A nanobody against chloroplastic adenylosuccinate synthetase

The target was chloroplastic adenylosuccinate synthetase from Pentapetalae, an enzyme of purine nucleotide synthesis, and the starting design was a nanobody of 121 residues. All structures and binding outcomes here came from computational prediction, and none was measured experimentally.

Target sequence: MLDIDFGTYPFVTSSSPSAGGICTGLGIAPRVLGDLVGVVKAYTTRVGSGPFPTENLGKEGDLLRLQGQEFGTTTGRPRRCGWLDIVALKYCCQINGFSSLNLTKLDVLSDFPAIQLGVAYKTSDGTPIKSFPGDLRLLEQVKVEYEVLPGWNSDISNVRSYSELPKAARQYVERIEELVGVPIHYIGVRPGRDALIYK

Starting design: QVQLQESGGGLVQPGGSLRLSCAASGRSISDFNSSWFRQAPGKEREFVAVANVVNGRIFYADSVQGRFTVSRDDAKNTVYLQMNSLKPEDTAVYYCAILSSRSGGGLELYWGQGTQVTVSA

Backbone model:
């Protein structure tokens, strides 16, 4: 498996190779024959040294790692963490043919006053990049444009229905749906399958 | 280097209005996401509003939605927060912040000095 993230519990990573493992942390949940469901964290993580445009090497990335317990289960090595990369997620949805997404670990974002989405790429000179770059060297050099959304500053781990999520949390979920063009049907708010919210 | 100076705070009765200003110098506000945060005594700093430059979207915290409005005047290099229907819970020091790119992912906050808003009878 050239593009796998065995540390991403409870799901296995993408079923297909991608440019430098950009779909790392994206899993597949079986549902119905002919339908594919992507499993994605509410933020981005990566194992290994490939390109990670939304990687956050500052305090926000440290908090994601701590709150998400983003360490290798056998090695204890820290995973690379950053904001959710919509450009990469949309690409991964297209190449894998996902009909819907399960968004996991939304609770990890609960303590951020503001949350960011990587919504577009530019070249270093500021020229918009229209399609996802297949060239790893180009991907390593992109600049990310971010959209900033409000945080919810509340514990959501015991929420079990979508309408009971804080408005800011619902805004985050719905904005991802809008940007990616794929519905989100399940939302994870803590470890375990009994903590999924159906949307 | 960008410098931010908030003004317009003060004492106001519940139901009243205030308009906060955040004057920027050193760089144009049109280059950055403009945001407002606030901090009440004994609490952590919390998000109030952001105006996103990438797509023009404006987001508000739930607690202020429909009562507060962000605007800007590019000629004066100034961001505004119009606060209507003020409640005692809005009492805080209000901070303007610019969110600017950094190498290695995400936007970094650059803070102003803050301006006190007190809502009491």
């Amino acid at each position: 498996m050239l593009d796998i993230d065995f540390g991403t519990y409870p799901f296995v990573t993408s079923s297909s190779p991608s440019a430098g493992g950009i779909c790392t942390g994206l899993g597949i949940a079986p549902r119905v024959l002919g339908d594919l469901v992507g499993v994605v964290k509410a933020y981005t993580t990566r194992v290994g040294s490939g390109p990670f445009p939304t990687e956050n090497l500052g305090k926000e990335g440290d908090l994601l790692r701590l709150q998400g317990q983003e360490f290798g289960t056998t090695t204890g090595r820290p995973r690379r963490c950053g904001w959710l990369d919509i450009v990469a997620l949309k690409y991964c949805c297209q190449i894998n043919g996902f009909s819907s997404l399960n968004l996991t670990k939304l609770d990890v974002l609960s303590d951020f006053p503001a949350i960011q989405l990587g919504v577009a790429y530019k070249t270093s000179d500021g020229t918009p990049i229209k399609s996802f770059p297949g060239d790893l060297r180009l991907l390593e050099q992109v600049k990310v444009e971010y959209e900033v959304l409000p945080g919810w500053n509340s514990d959501i781990s015991n929420v079990r229905s979508y309408s009971e999520l804080p408005k800011a949390a619902r805004q985050y979920v719905e904005r991802i749906e809008e940007l990616v063009g794929v519905p989100i049907h399940y939302i994870g708010v803590r470890p375990g399958r009994d903590a999924l919210i159906y949307k | 280097q960008v410098q931010l100076q908030e003004s317009g705070g003060g004492l106001v009765q519940p139901g009243g209005s205030l308009r906060l200003s955040c004057a920027a110098s050193g760089r144009s506000i049109s280059d950055f996401n403009s945001s407002w945060f606030r901090q009440a005594p004994g609490k952590e700093r919390e998000f109030v509003a952001v105006a996103n430059v990438v797509n023009g979207r404006i987001f508000y915290a739930d607690s202020v939605q429909g009562r507060f409005t962000v605007s800007r005047d590019d000629a004066k290099n100034t961001v505004y927060l119009q606060m209507n229907s003020l409640k005692p819970e809005d009492t805080a020091v209000y901070y303007c912040a610019i969110l600017s790119s950094r190498s290695g992912g995400g936007l970094e906050l650059y803070w102003g000095q803050g301006t006190q808003v007190t809502v009491s009878a």

Residues are numbered sequentially along each chain, without an antibody numbering scheme. The nanobody sat across a target strand running from Lys143 to Pro150. In CDR2, Val50, Asn52, Val54, Asn55 and Phe59 gathered around target Glu147 and Val148, while framework Phe37 and Phe47 rested on target Pro113 and Pro150. CDR3 reached toward target Glu55, Asn56, Glu60, Gln116 and Tyr146. Each step mutated the running best, initially this design, and was compared with it.

Step 1 was N52T in CDR2. Asn52 lay against target Glu147 and Val148 and hydrogen-bonded to the Val148 backbone. The mutation was predicted to be strongly deleterious, and no reliable binding pose emerged. Threonine is polar too, but it is shorter and branches near the main chain, so it probably could not reach the strand as the amide did.

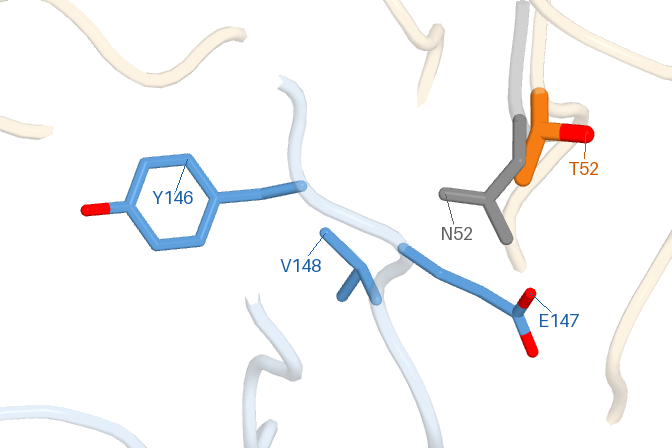
N52T overlaid on the earlier pose, with the old side chain in gray, the new one in orange and target Tyr146, Glu147 and Val148 in blue. Here and below, any dashes link polar atoms that lie close in one sampled model; only those that persist from model to model count as bonds in the text.

Step 2, N52L/G105A, changed the same asparagine along with CDR3 Gly105, which shared a backbone hydrogen bond with target Glu55. The prediction was strongly deleterious, with the nanobody's placement uncertain. Leucine resembles asparagine in shape, but its side chain cannot hydrogen-bond. That could explain the loss, although the alanine may have contributed.

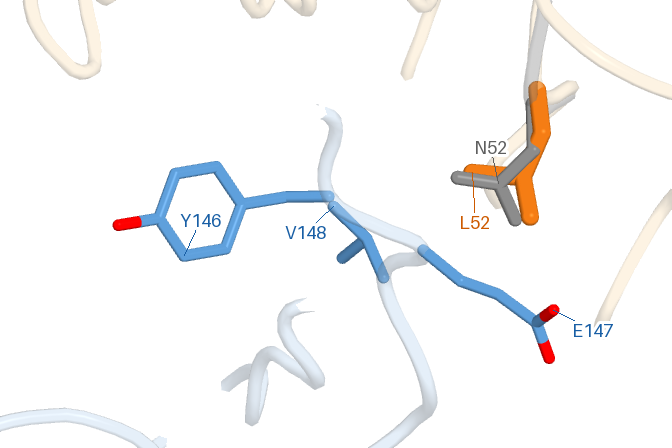
N52L overlaid on the earlier pose, beside target Tyr146, Glu147 and Val148.

Step 3 combined N52I/F59M/R102N/G106S. Besides Asn52, it replaced Phe59, which covered target Glu147, Leu149 and Pro150; Arg102, which hydrogen-bonded to target Asn56 and formed a salt bridge with Glu60; and Gly106, whose backbone bonded to target Tyr146. Together these were predicted to be highly deleterious, and no dependable complex resulted. Losing the amide at 52 may have sufficed, but the other changes were not separated from it.

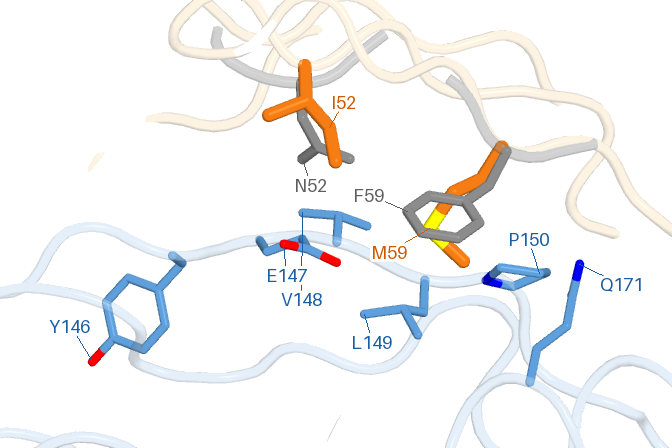
F59M and N52I overlaid on the earlier pose, with target Tyr146 through Pro150 and Gln171.

Step 4, N52H/N55D/F59Y/G106D, revisited Asn52, Phe59 and Gly106 and also replaced Asn55, a hydrogen-bond partner of target Glu147. This set was predicted to be strongly deleterious and gave no trustworthy pose. Histidine may have been too bulky at 52, and Asp55 would have put a negative charge beside a glutamate. Neither explanation was tested alone.

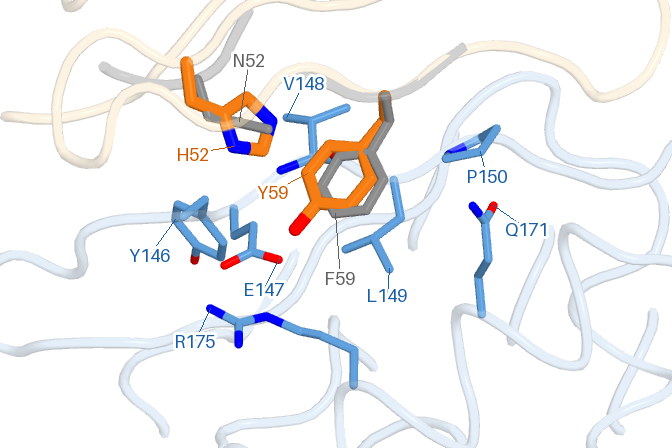
F59Y and N52H overlaid on the earlier pose, with target Tyr146 through Pro150, Gln171 and Arg175.

Step 5 was G104Y in CDR3, where the glycine only grazed target Glu55, Asn56 and Leu57. The predicted effect was neutral, and the running best stood. Tyr104 lay against target Leu57 and Gly58 and made a backbone hydrogen bond with Leu57. There seemed to be room for a ring, but the added contact brought no clear gain.

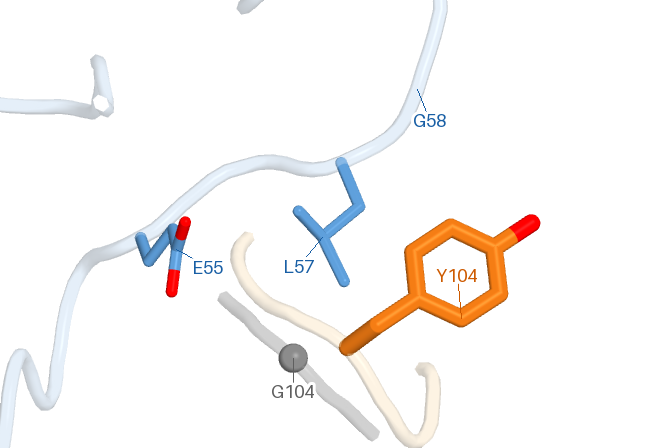
G104Y beside target Glu55, Leu57 and Gly58.

Step 6, L99I/L109Y, changed two CDR3 leucines that had no consistent contact with the target. The pair was predicted to be beneficial and became the running best. Ile99 packed against target Val148, while Tyr109 only brushed Pro113 and Ala114. Elsewhere, binder Ser101 engaged target Gln116 and Tyr146, and binder Gln65 bonded to target Lys167, though Phe37 left target Pro113 and Leu107 left target Tyr146. Better nonpolar cover of Val148 was a plausible reason, but the gain belonged to the pair.

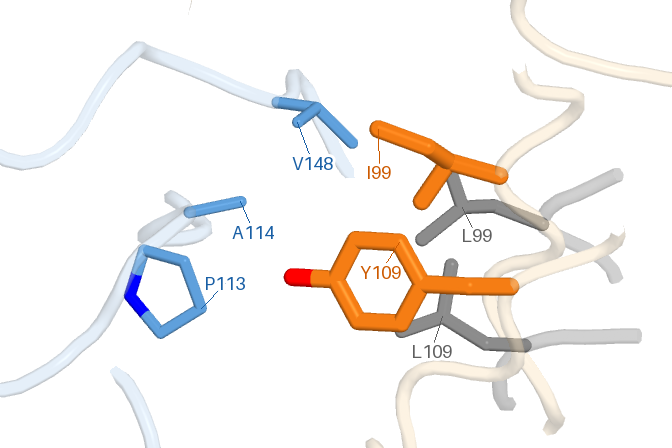
L99I and L109Y with target Pro113, Ala114 and Val148.

Step 7, N52G, removed the side chain that lay on target Glu147 and Val148 and bonded to the strand backbone. It was predicted to be severely deleterious, leaving no credible pose. Glycine adds no bulk, so crowding alone could not explain the losses at this position. All the replacements were consistent with a need for asparagine's particular reach and hydrogen bonding.

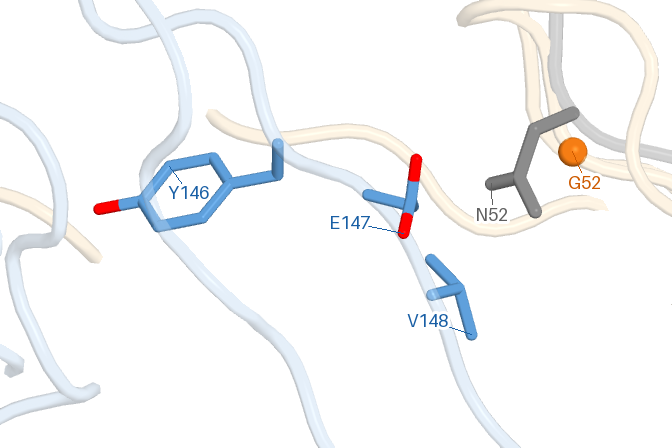
N52G beside target Tyr146, Glu147 and Val148.

Step 8 was L107M. In the running best, CDR3 Leu107 packed against target Trp83, Ala114 and Gln116, and its backbone bonded to Glu60. Methionine was predicted to be beneficial and was carried forward. It kept the packing and also reached target Val148, although the bond to Glu60 was no longer seen. A longer, unbranched side chain probably fitted this largely nonpolar patch better.

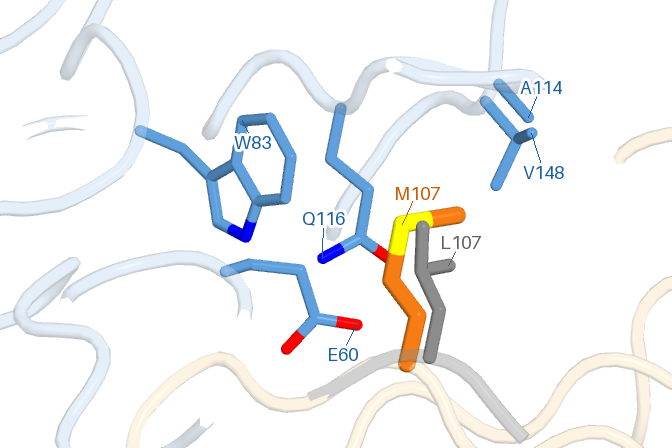
L107M among target Glu60, Trp83, Ala114, Gln116 and Val148.

Step 9, S100N, changed a CDR3 serine with no lasting target contact. A beneficial effect was predicted, and the variant became the running best. Asn100 made no lasting contact either, so the interface did not explain the gain. An effect on the loop's own shape was possible.

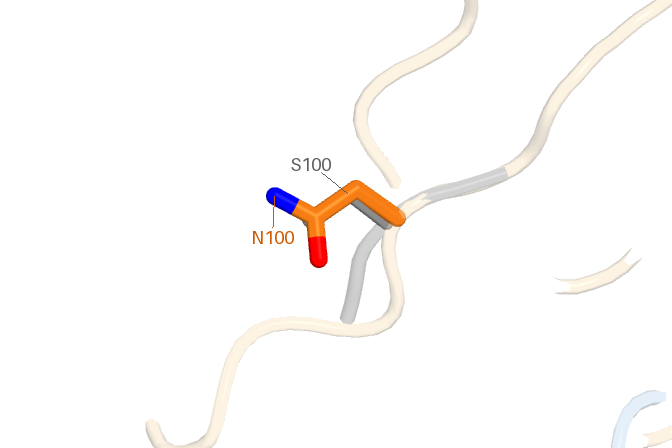
S100N, with no target residue near enough to be drawn.

Step 10 was N55S, shortening the CDR2 residue that hydrogen-bonded to target Glu147. It was predicted to be deleterious. Ser55 kept the bond, and binder Arg57 gained contact with Glu147. However, Asn52 lost its packing on target Val148, and Val54 lost target Val119 and Glu147. The shorter side chain may have reseated CDR2 at a cost to its neighbors in this background.

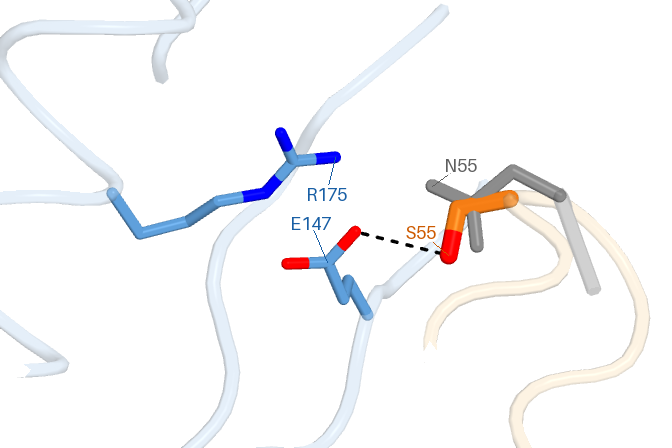
N55S with target Glu147 and Arg175.

Step 11, N33D, altered a CDR1 asparagine that only skimmed target Val148. The mutation was predicted to be strongly deleterious. Asp33 made the same faint contact, but binder Ile99 lost its packing on Val148. That change seemed small for such a loss. A carboxylate may have been poorly suited to a spot beside a nonpolar valine, on a strand already carrying Glu145 and Glu147.

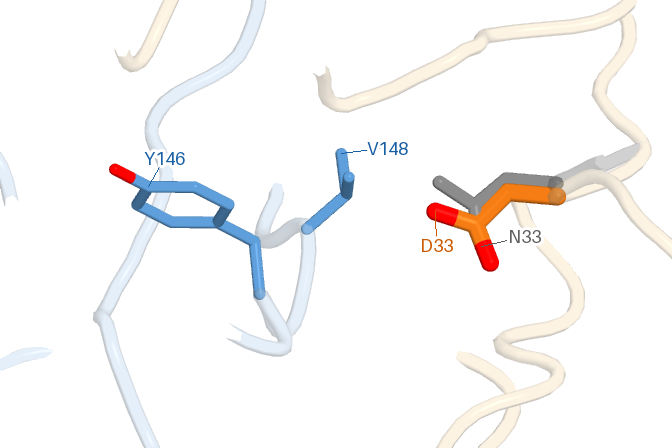
N33D near target Tyr146 and Val148.

Step 12 paired V54F/G105R. Val54 lay on target Val119, Glu145, Tyr146 and Glu147, and the Gly105 backbone by then bonded to target Asn56, Trp83, Gln116 and Tyr146. The prediction for the pair was deleterious. Phe54 retained only Glu145, and Arg105 merely grazed target Glu55 and Leu57. Binder Met107 traded target Ala114 and Val148 for Glu60, while Asn33 gained contact with target Tyr146 and Val148. Either large side chain might have displaced its loop.

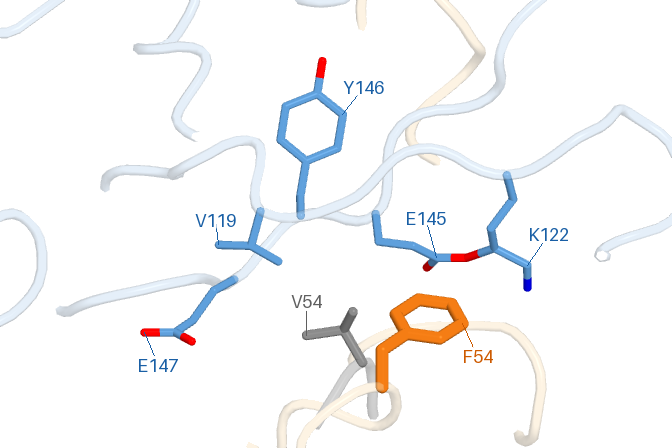
V54F with target Val119, Lys122, Glu145, Tyr146 and Glu147.

Step 13 was S103K. CDR3 Ser103 rested on target Lys143 and hydrogen-bonded to the Val144 backbone, while its own backbone bonded to target Tyr146. Lysine was predicted to be deleterious. It held no steady contact, and binder Gly105 lost its bond to Tyr146, though Gly104 gained a backbone bond with target Leu57. A long, positive side chain probably fitted poorly so close to the strand and to Lys143.

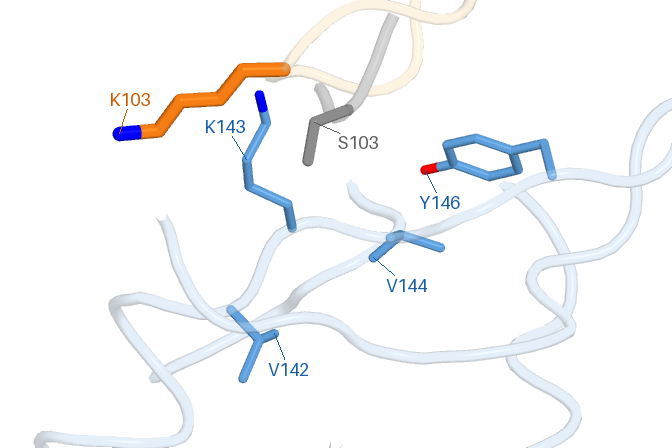
S103K beside target Val142, Lys143, Val144 and Tyr146.

Step 14 combined N55S/S103G/G105N/Y109W. Asn55 bonded to target Glu147, Ser103 engaged target Lys143, Val144 and Tyr146, Gly105 bonded through its backbone to target Asn56, Trp83, Gln116 and Tyr146, and Tyr109 lightly touched target Pro113 and Ala114. The combination was predicted to be beneficial and became the running best.

The pose shifted. Ser55 kept the Glu147 bond, Gly103 paired backbone to backbone with Val144, and Asn105 did the same with target Leu57 while packing on Glu55 and Leu57. Trp109 bonded to target Glu60 and covered Val148. Binder Asn33 engaged the Tyr146 backbone and Val148, and Phe37 reached Ala114. The CDR2 packing losses of step 10 recurred, so the CDR3 changes probably outweighed a cost from Ser55, though none could be credited individually.

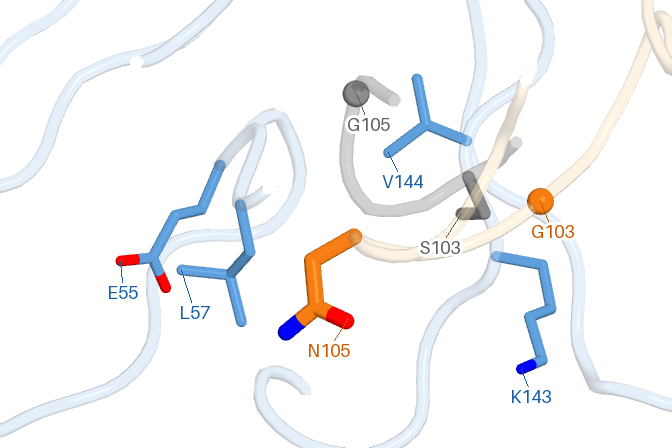
G105N and S103G, with the old binder overlaid on the new pose, near target Glu55, Leu57, Lys143 and Val144.

Step 15 was N33D/G103V. Asn33 now bonded to the target Tyr146 backbone and packed on Val148, while Gly103 paired with the backbone of target Val144. These mutations were predicted to be deleterious. Asp33 kept the packing but lost the bond, and Val103 only brushed Val144 and Tyr146. Binder Arg102 lost target Lys143, and Asn105 lost its backbone bond with target Leu57. Aspartate lacks the amide's hydrogen-bond donor, and a branched valine may have held CDR3 off the strand, so both could have contributed.

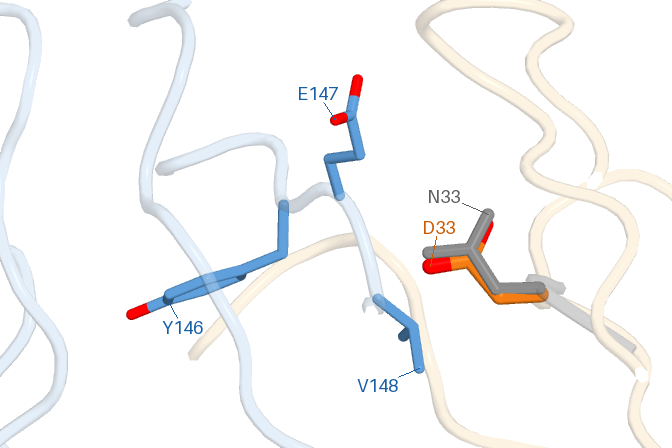
N33D beside target Tyr146, Glu147 and Val148.

Step 16 combined N33K/S101M/G104R/W109L. Asn33 and Ser101 both bonded to the target Tyr146 backbone, Gly104 lightly touched target Glu55 and Lys143, and Trp109 bridged target Glu60 and Val148. The predicted effect was strongly deleterious, and the nanobody could not be placed reliably. Lysine and methionine may have crowded the strand, and leucine could not replace the indole's hydrogen bond, but no single cause was isolated.

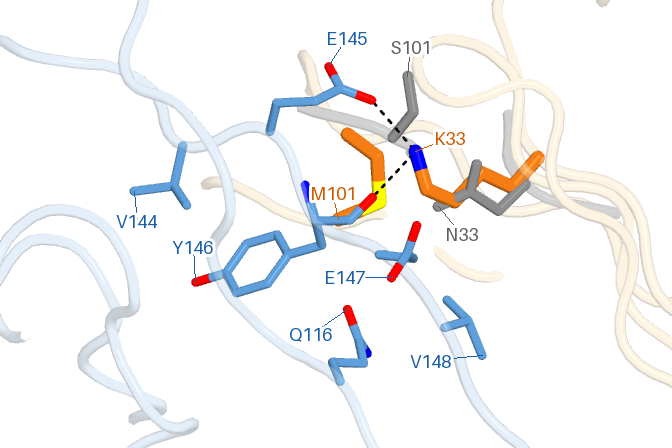
N33K and S101M with target Gln116 and Val144 through Val148.

Step 17 was R102F. Arg102 lay along target Lys122, Lys143 and Glu145, with its positive charge close to that of Lys122. The mutation was predicted to be neutral and was not kept. Phe102 packed on the same residues. Removing the repulsion may have been offset by losing attraction to Glu145, or packing may have mattered more than charge here.

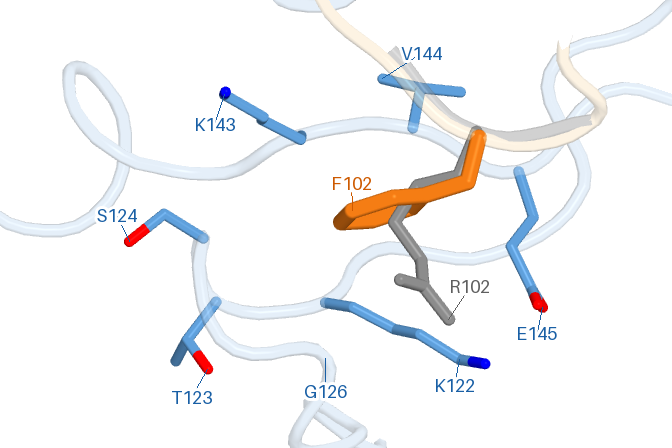
R102F with target Lys122, Thr123, Ser124, Gly126, Lys143, Val144 and Glu145.

The overall best was the design from step 14, carrying N55S/L99I/S100N/S103G/G105N/L107M/L109W relative to the start. It was predicted to bind far better than the starting design, with a confidently modelled interface.

Final design: QVQLQESGGGLVQPGGSLRLSCAASGRSISDFNSSWFRQAPGKEREFVAVANVVSGRIFYADSVQGRFTVSRDDAKNTVYLQMNSLKPEDTAVYYCAIINSRGGNGMEWYWGQGTQVTVSA

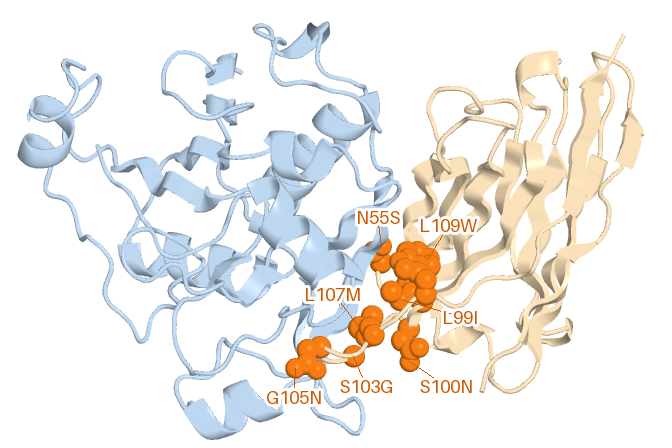
The whole final complex, with the target in pale blue, the binder in pale orange and side chains that differ from the start as orange spheres.

The predictions favored a binder that hydrogen-bonded to the backbone of the target strand at Val144, Tyr146 and Val148. Asparagine at binder position 52 was the clearest requirement, and asparagine was also preferred at 33. The favored designs had a small residue at 103, serine or glycine, and kept Ser101, whose backbone met target Tyr146 in the final pose. A neutral polar residue at 55 served target Glu147, with asparagine preferred when the position was tested alone.

Around these bonds, the predictions favored nonpolar cover. Binder Val50 and Trp109 lay on target Val148, Phe47 and Phe59 on Pro150, and Phe37 on Pro113 and Ala114, although most of these were never varied singly. Methionine was preferred to leucine at 107 and ended up against target Tyr146. Asn105 and Trp109 tied CDR3 to target Leu57 and Glu60, but were favored only as part of a combination. Binder Arg57 and Asp62 added untested salt bridges to target Glu178 and Lys167, while positions 102 and 104 accepted aromatic rings without gain. The predictions argued against replacing Asn52, placing aspartate at 33 or lysine at 103, and, less certainly, adding bulk at 54 or a long side chain at 105.